Side-chain swaps in a nanobody against endoribonuclease YbeY

Target, endoribonuclease YbeY from Alphaproteobacteria: MIEIEVEDEAWRAIGAVEAVVERAAQAALGTVEGDIVVLLTDDAAVAEINGRFRDKDRPTNVLSFPAPDSARPHLGDLILASGVCAVEAAAQGKALADHLTHLTVHGVLHLLGRDHEDDAEAEAMEAEERTILAALGVADPYALEPD

Starting nanobody, numbered sequentially along the chain: QVQLVESGGGLVQAGGSLRLSCAASGRTISSYTMGWFRQAQGKEREFVATIGRSNGATYYTNSVKGRFTISRDDATNTVYLQMNSLKPEDTAIYYCAATERRPGIYLYRPEKYDYWGQGTQVTVSS

In silico complex, binder last:
């Protein structure tokens, strides 16, 4: 089950934002069963959560908190920052919904145990993301644009 | 209605340990996510730890991670907070809380909890 909590009204700029997140999360899960909580919140809340749980004090676009195996069927939590995500989408020339779709897929892959701490892991995760996003009709976020 | 009563607080020297208990009555805690919060004098109530229903998913605020352990015993209807390597900054009133909400990191927010204990004082001296 994908449970979505919208805490910042800025996310409502995306029509049916819960459906966008659920579709992205389900595509990344594939046939894996489990529960995920997705918190769509603001930059201040993300910075607070990041500092409280990761000993970091800067905002980021998405936080993934994998649950231990003993917590099954709970797979973990995703937390997304509205301001950071909006700025990134604008800078990259993308619709915010497409960026949210990408970040949700990215976060779910982390909950399933993917990592990008080294170059090989990063390339494998990006390839998996591109495959999932193509099936969702979202342009490759890692493509180099000539202009 | 579930009622929560904390116990086990007291005065302890820095580096020492305490174990807090939260005894629940009225309903079993098996359907509740349980949490510990604390409030130092002059500060807002802050999240310490939460533990999910039956599966036991746990989350800790970073300042206590590795030193504190939340646990639950559904058979005795009790939640515990084992506090090791205590520091003077751990001095606070500690509150037990309960919610029927699904476990998750968003439960660091006190307004997500419906039931609260009266608190137990922990004082850590240098």
């Amino acid at each position: 089950m994908i449970e979505i909590e919208v805490e910042d009204e800025a996310w409502r700029a995306i029509g049916a934002v819960e459906a966008v997140v659920e579709r992205a999360a389900q595509a990344a899960l594939g046939t894996v069963e489990g529960d995920i909580v997705v918190l769509l919140t603001d930059d201040a809340a993300v910075a607070e959560i990041n500092g409280r749980f990761r000993d970091k004090d800067r905002p980021t676009n998405v936080l993934s908190f994998p649950a231990p195996d003993s917590a099954r069927p709970h797979l973990g939590d995703l937390i997304l920052a509205s301001g950071v995500c909006a700025v990134e989408a604008a800078a990259q020339g993308k619709a915010l919904a497409d960026h949210l779709t990408h970040l949700t897929v990215h976060g779910v892959l982390h909950l399933l145990g993917r990592d990008h701490e080294d170059d090989a892991e990063a390339e494998a995760m990006e390839a998996e993301e591109r495959t999932i996003l193509a099936a969702l009709g979202v342009a490759d976020p890692y493509a180099l644009e000539p202009d | 209605q579930v009622q929560l009563v904390e116990s086990g607080g007291g005065l302890v020297q820095a580096g020492g340990s305490l174990r807090l208990s939260c005894a629940a009555s009225g309903r079993t805690i098996s359907s509740y996510t349980m949490g510990w919060f604390r409030q130092a004098q002059g500060k807002e109530r802050e999240f310490v730890a939460t533990i999910g229903r039956s599966n036991g998913a746990t989350y800790y605020t970073n300042s206590v991670k590795g030193r504190f352990t939340i646990s639950r015993d559904d058979a005795t209807n009790t939640v515990y907070l084992q506090m090791n390597s205590l520091k003077p900054e751990d001095t606070a009133i500690y509150y037990c809380a309960a919610t029927e909400r699904r476990p998750g990191i968003y439960l660091y927010r006190p307004e997500k909890y419906d039931y609260w204990g009266q608190g137990t004082q922990v004082t850590v001296s240098s």

All structures and binding effects here were computed, and none was measured.

1. Within the binder, Tyr108Asn decreased predicted affinity. This CDR3 tyrosine had rested against the target's helical residues Glu48, Ile49, Arg52 and Phe53, a surface that asparagine was probably too small to cover. The variant could not be placed reliably, and the starting design remained the current lead.

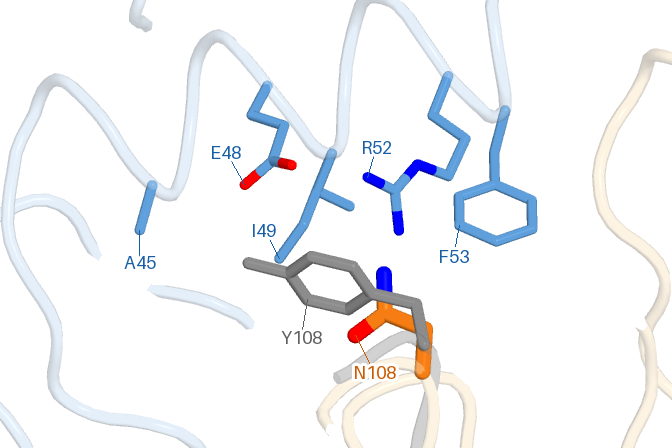
Binder swap Tyr108Asn near target Glu48, Ile49, Arg52 and Phe53, with the old side chain gray, the new one orange and target residues blue. Dashes in these pictures mark polar contacts in a single prediction; the text counts only contacts that most of the models share.

2. Introducing Arg102Leu+Pro103Tyr in CDR3 gave tighter predicted binding. Arg102 had touched target Met1 and formed salt bridges with Glu3 and Asp35. Leucine lay against all three plus Val37, and its backbone hydrogen-bonded to Glu3. Tyr103 met target His74, which proline had only grazed. The pose shifted: binder Tyr59 traded hydrogen bonds to target His74 and Asp77 for contact with Phe53, which binder Phe47 left, and binder Tyr106 gained a hydrogen bond to target Glu5. Neither swap could be credited alone, and both were carried forward.

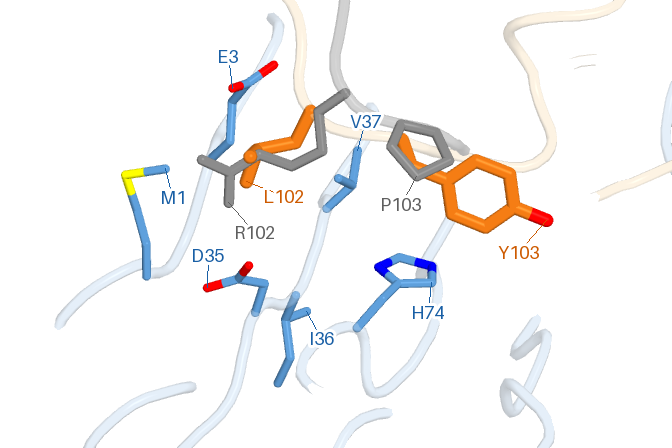
Arg102Leu+Pro103Tyr near target Met1, Glu3, Asp35, Val37 and His74.

3. Arg101Asn+Arg109Glu, placed in the current lead, shifted predicted binding very unfavorably. These CDR3 arginines had formed salt bridges with target Glu5 and Glu7, respectively. Removing two positive charges and adding a negative one plausibly clashed with this acidic patch, but no dependable pose emerged and the effects could not be separated. Both swaps were dropped.

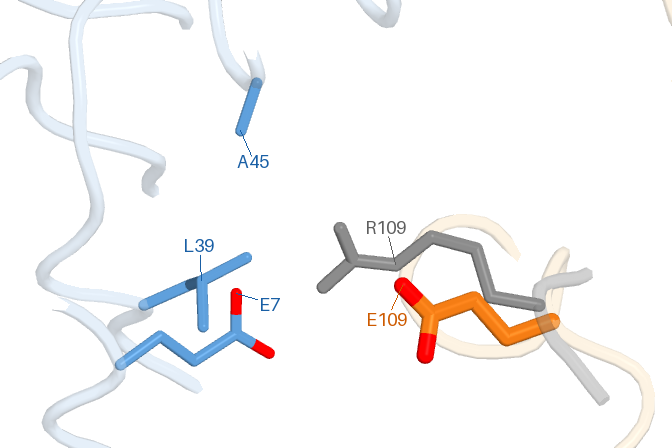
Arg109Glu near target Glu7, Leu39 and Ala45.

4. The Gly104Ser variant was predicted to bind more strongly than the current lead. Glycine, in CDR3, had merely brushed target His74 and Asp77, whereas serine sat against Val37 on a target strand. A small side chain seemed to fill a gap there, and the swap was kept.

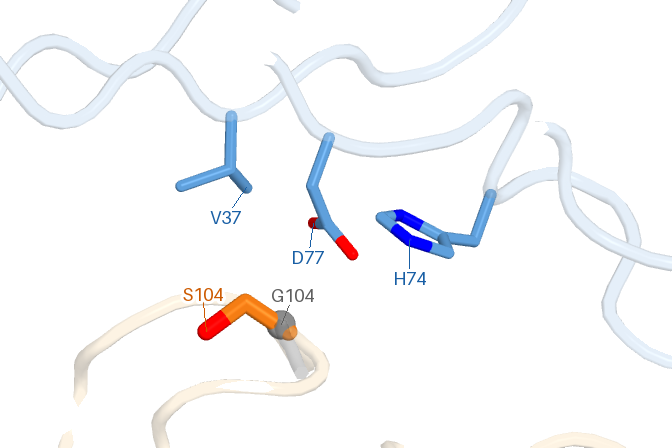
Gly104Ser near target Val37, His74 and Asp77.

5. In the binder's CDR2, Tyr59Leu increased predicted affinity. Both side chains touched target Phe53, so the contacts did not explain the gain. Leucine may have suited the nonpolar ring without bringing a hydroxyl that had lost its target partners. This variant became the current lead.

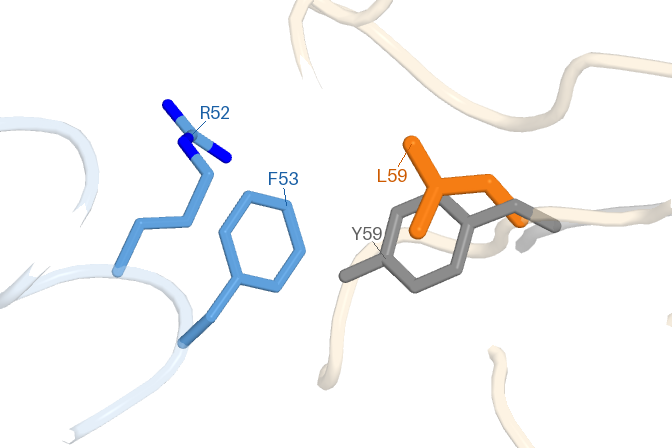
Tyr59Leu near target Arg52 and Phe53.

6. With Ser104Tyr, the prediction was much looser binding. The ring lay against target His74 and Asp77 instead of Val37. Binder Tyr103 moved from target His74 to Glu5 and Val37, while binder Leu102 and Tyr106 both lost Val37. The site apparently had room for serine, but an aromatic ring disturbed its neighbors. Serine stayed.

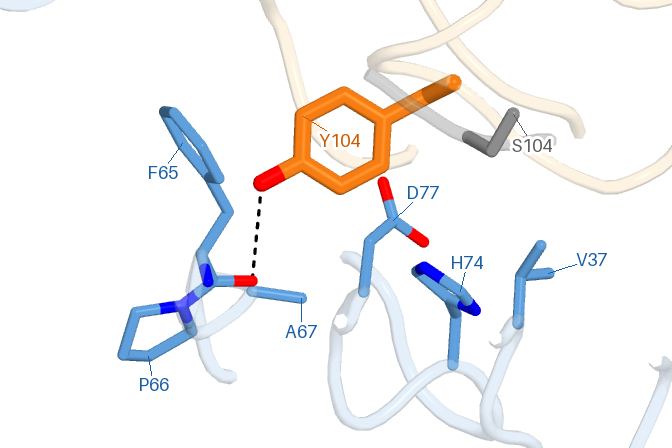
Ser104Tyr near target Val37, Phe65, His74 and Asp77.

7. Ile105Phe, made in the current lead's CDR3, moved predicted binding sharply for the worse. Isoleucine had nestled against target Phe53, Phe65 and Asp77. Phenylalanine kept only Phe65 and the backbone hydrogen bond to Asp77. Both residues are hydrophobic, so shape and size were the likely difference, and isoleucine was retained.

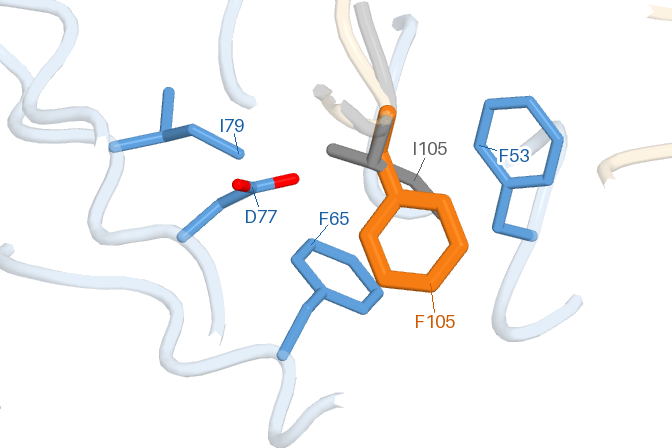
Ile105Phe near target Phe53, Phe65, Asp77 and Ile79.

8. The Lys112Tyr variant bound far less strongly than the current lead in the prediction. This CDR3 lysine had formed salt bridges with target Glu5 and Glu7; tyrosine touched the first and hydrogen-bonded to the second. Binder Ser104 gained a hydrogen bond to target Asp77, while binder Tyr106 lost its bond to Glu5. Neutral contacts seemed a poor substitute for charge pairing, and the swap was discarded.

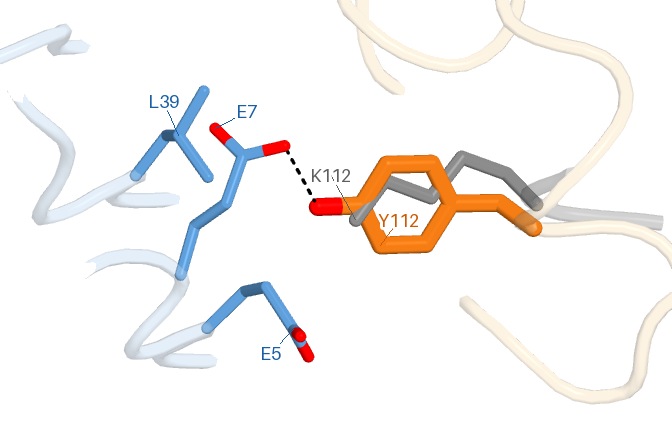
Lys112Tyr near target Glu5, Glu7 and Leu39.

9. Within the binder, Ala57Ser+Arg109Trp greatly decreased predicted affinity. Ala57, in CDR2, had touched target Ala71, and Arg109 had paired with target Glu7. The variant's pose was too uncertain to interpret. Loss of the salt bridge was a plausible cause, although the more polar residue at 57 could also have contributed. Neither swap was kept.

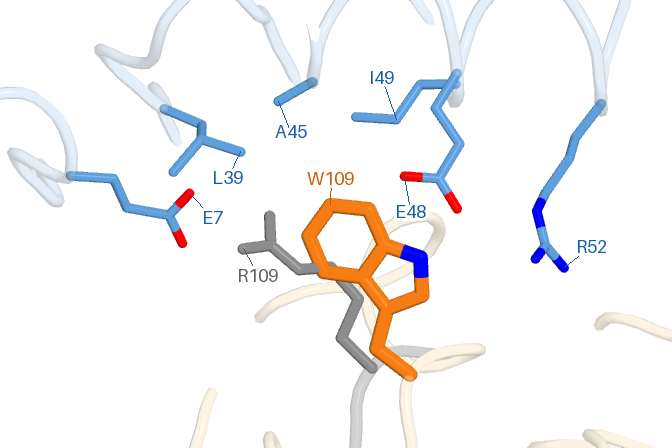
Arg109Trp near target Glu7, Leu39, Ala45 and Ile49.

10. Introducing Leu59Glu+Lys112Ser led to much looser predicted binding. One swap put a charge where leucine had met target Phe53, and the other removed the lysine that bridged target Glu5 and Glu7. Either could have been costly, and no trustworthy pose was obtained. The current lead stood.

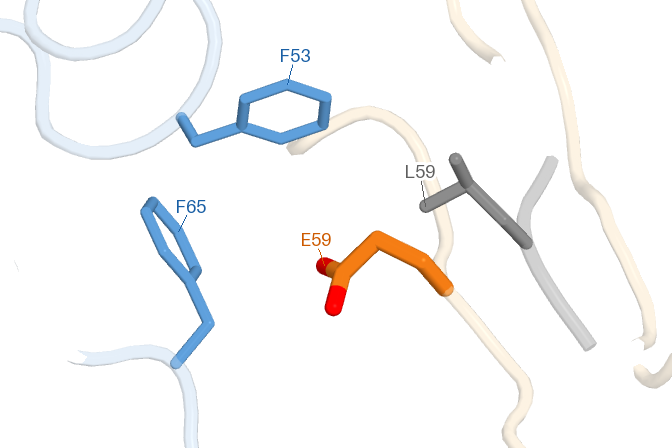
Leu59Glu near target Phe53 and Phe65.

11. Leu102Ser, placed in the current lead, shifted predicted binding very unfavorably. Leucine had covered target Met1, Glu3, Asp35 and Val37, with a backbone hydrogen bond to Glu3, but serine held no lasting contact. Binder Arg101 gained a salt bridge to target Glu3, and binder Tyr106 lost its hydrogen bond to Glu5. Serine was probably too short for a surface that both arginine and leucine had reached. Leucine stayed.

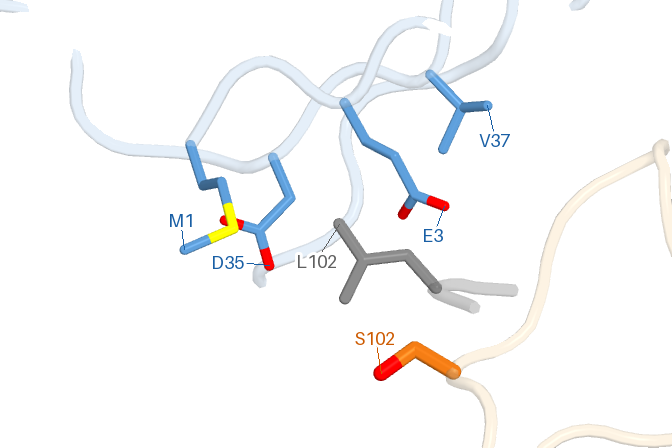
Leu102Ser near target Met1, Glu3, Asp35 and Val37.

12. The Tyr103Pro variant was predicted to bind far less strongly than the current lead. Restoring the original proline replaced the ring's contact with target His74 by a backbone hydrogen bond to that residue. This isolated a contribution from Tyr103 in the current lead, perhaps through aromatic packing or loop shape. Tyrosine was retained.

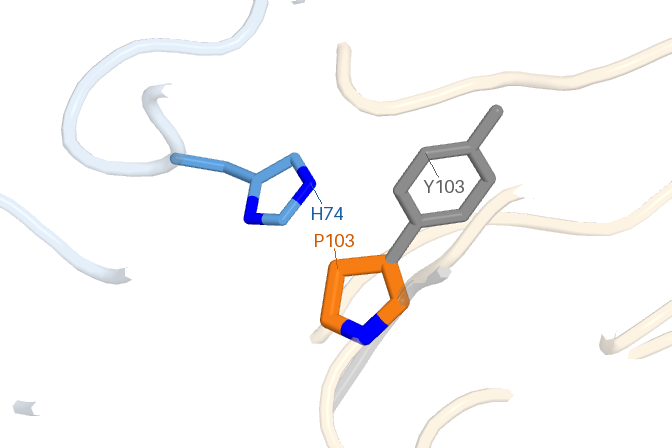
Tyr103Pro near target His74.

13. In the binder, Tyr108Arg sharply decreased predicted affinity. Tyrosine had lain against target Ile49, Arg52 and Phe53, and the variant could not be positioned with any certainty. A flexible, charged chain probably matched this surface poorly, especially beside the target's own arginine. The swap was dropped.

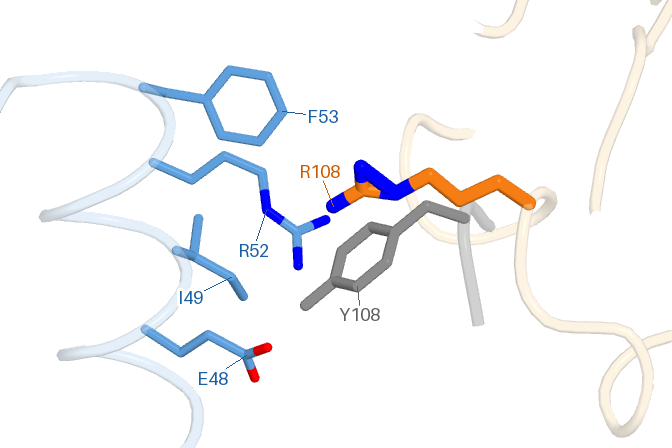
Tyr108Arg near target Glu48, Ile49, Arg52 and Phe53.

14. With Tyr106Arg in CDR3, the prediction was tighter binding. Tyrosine had hydrogen-bonded to target Glu5 and touched Val37 and Leu39. Arginine gave up Leu39 but kept Val37 and formed salt bridges with Glu3 and Glu5. Its hydrocarbon stem and charged tip seemed to suit this mixed nonpolar and acidic surface. The variant became the current lead.

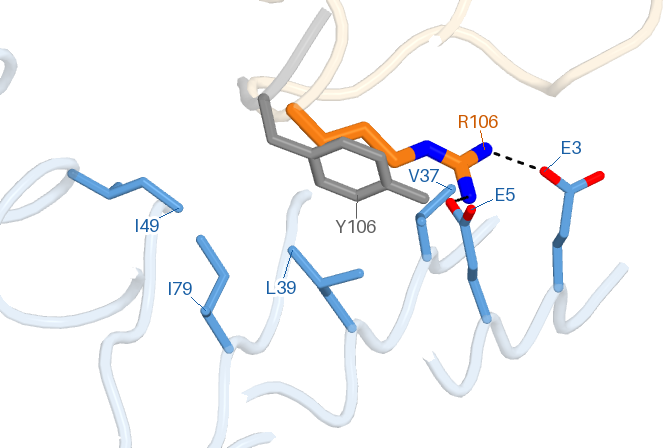
Tyr106Arg near target Glu3, Glu5, Val37 and Leu39.

15. Tyr108Asn, now placed in the updated lead, moved predicted binding strongly for the worse. Tyrosine had hydrogen-bonded to target Glu48 and rested on Ile49, Arg52 and Phe53; asparagine only skimmed Arg52. Binder Arg106 lost both salt bridges, although binder Arg53 paired with target Asp35 and binder Ser54 bonded to the backbone of target Ala71 and Arg72. The ring appeared to steady the wider interface, and it stayed.

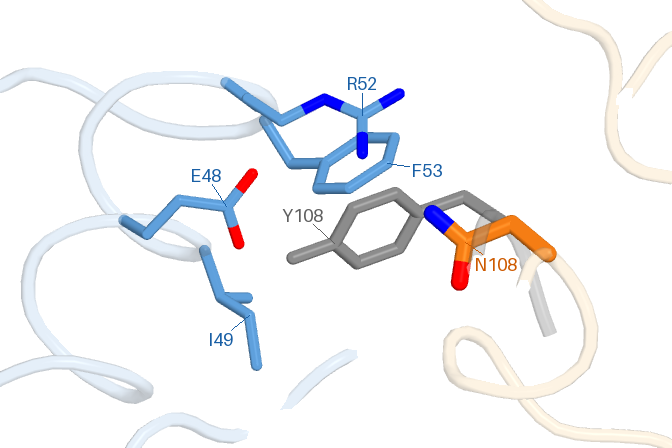
Tyr108Asn near target Glu48, Ile49, Arg52 and Phe53.

16. The Arg109Asn variant was predicted to bind far less strongly than the current lead. The salt bridge to target Glu7 disappeared, and asparagine found no stable partner. This single swap suggested a need for arginine's charge and reach, consistent with both paired swaps involving this position. It was not kept.

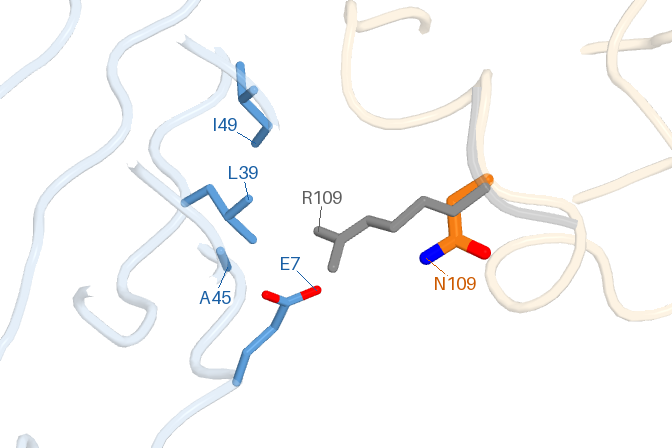
Arg109Asn near target Glu7, Leu39, Ala45 and Ile49.

The best design was variant 14, carrying Tyr59Leu+Arg102Leu+Pro103Tyr+Gly104Ser+Tyr106Arg. Its interface was modelled with confidence, and its predicted binding was far better than that of the starting nanobody.

Final sequence: QVQLVESGGGLVQAGGSLRLSCAASGRTISSYTMGWFRQAQGKEREFVATIGRSNGATLYTNSVKGRFTISRDDATNTVYLQMNSLKPEDTAIYYCAATERLYSIRLYRPEKYDYWGQGTQVTVSS

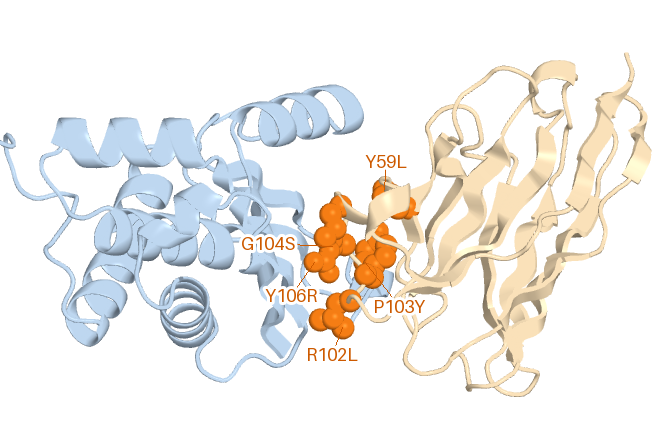
The whole final complex, with the target pale blue, the binder pale orange and side chains that differ from the start as orange spheres.

Against this target, the predictions favored a CDR3 that combined long, positive side chains with well-fitted packing. Binder Arg106, Arg109 and Lys112 paired with the target's acidic Glu3, Glu5 and Glu7, joined by Arg101, which was never swapped alone. Packing called for leucine at binder position 102 over target Met1 and Val37, tyrosine at 103 against His74, and a small serine at 104 beside Val37. It also favored branched isoleucine at 105 against target Phe53 and Phe65, tyrosine at 108 across the Glu48 to Phe53 helix, and leucine at 59 in CDR2 against Phe53. The swaps to avoid, by these predictions, were those that removed positive charge at 109 or 112, put aromatic bulk at 104 or 105, shortened 102 to serine, or took away the ring at 103 or 108.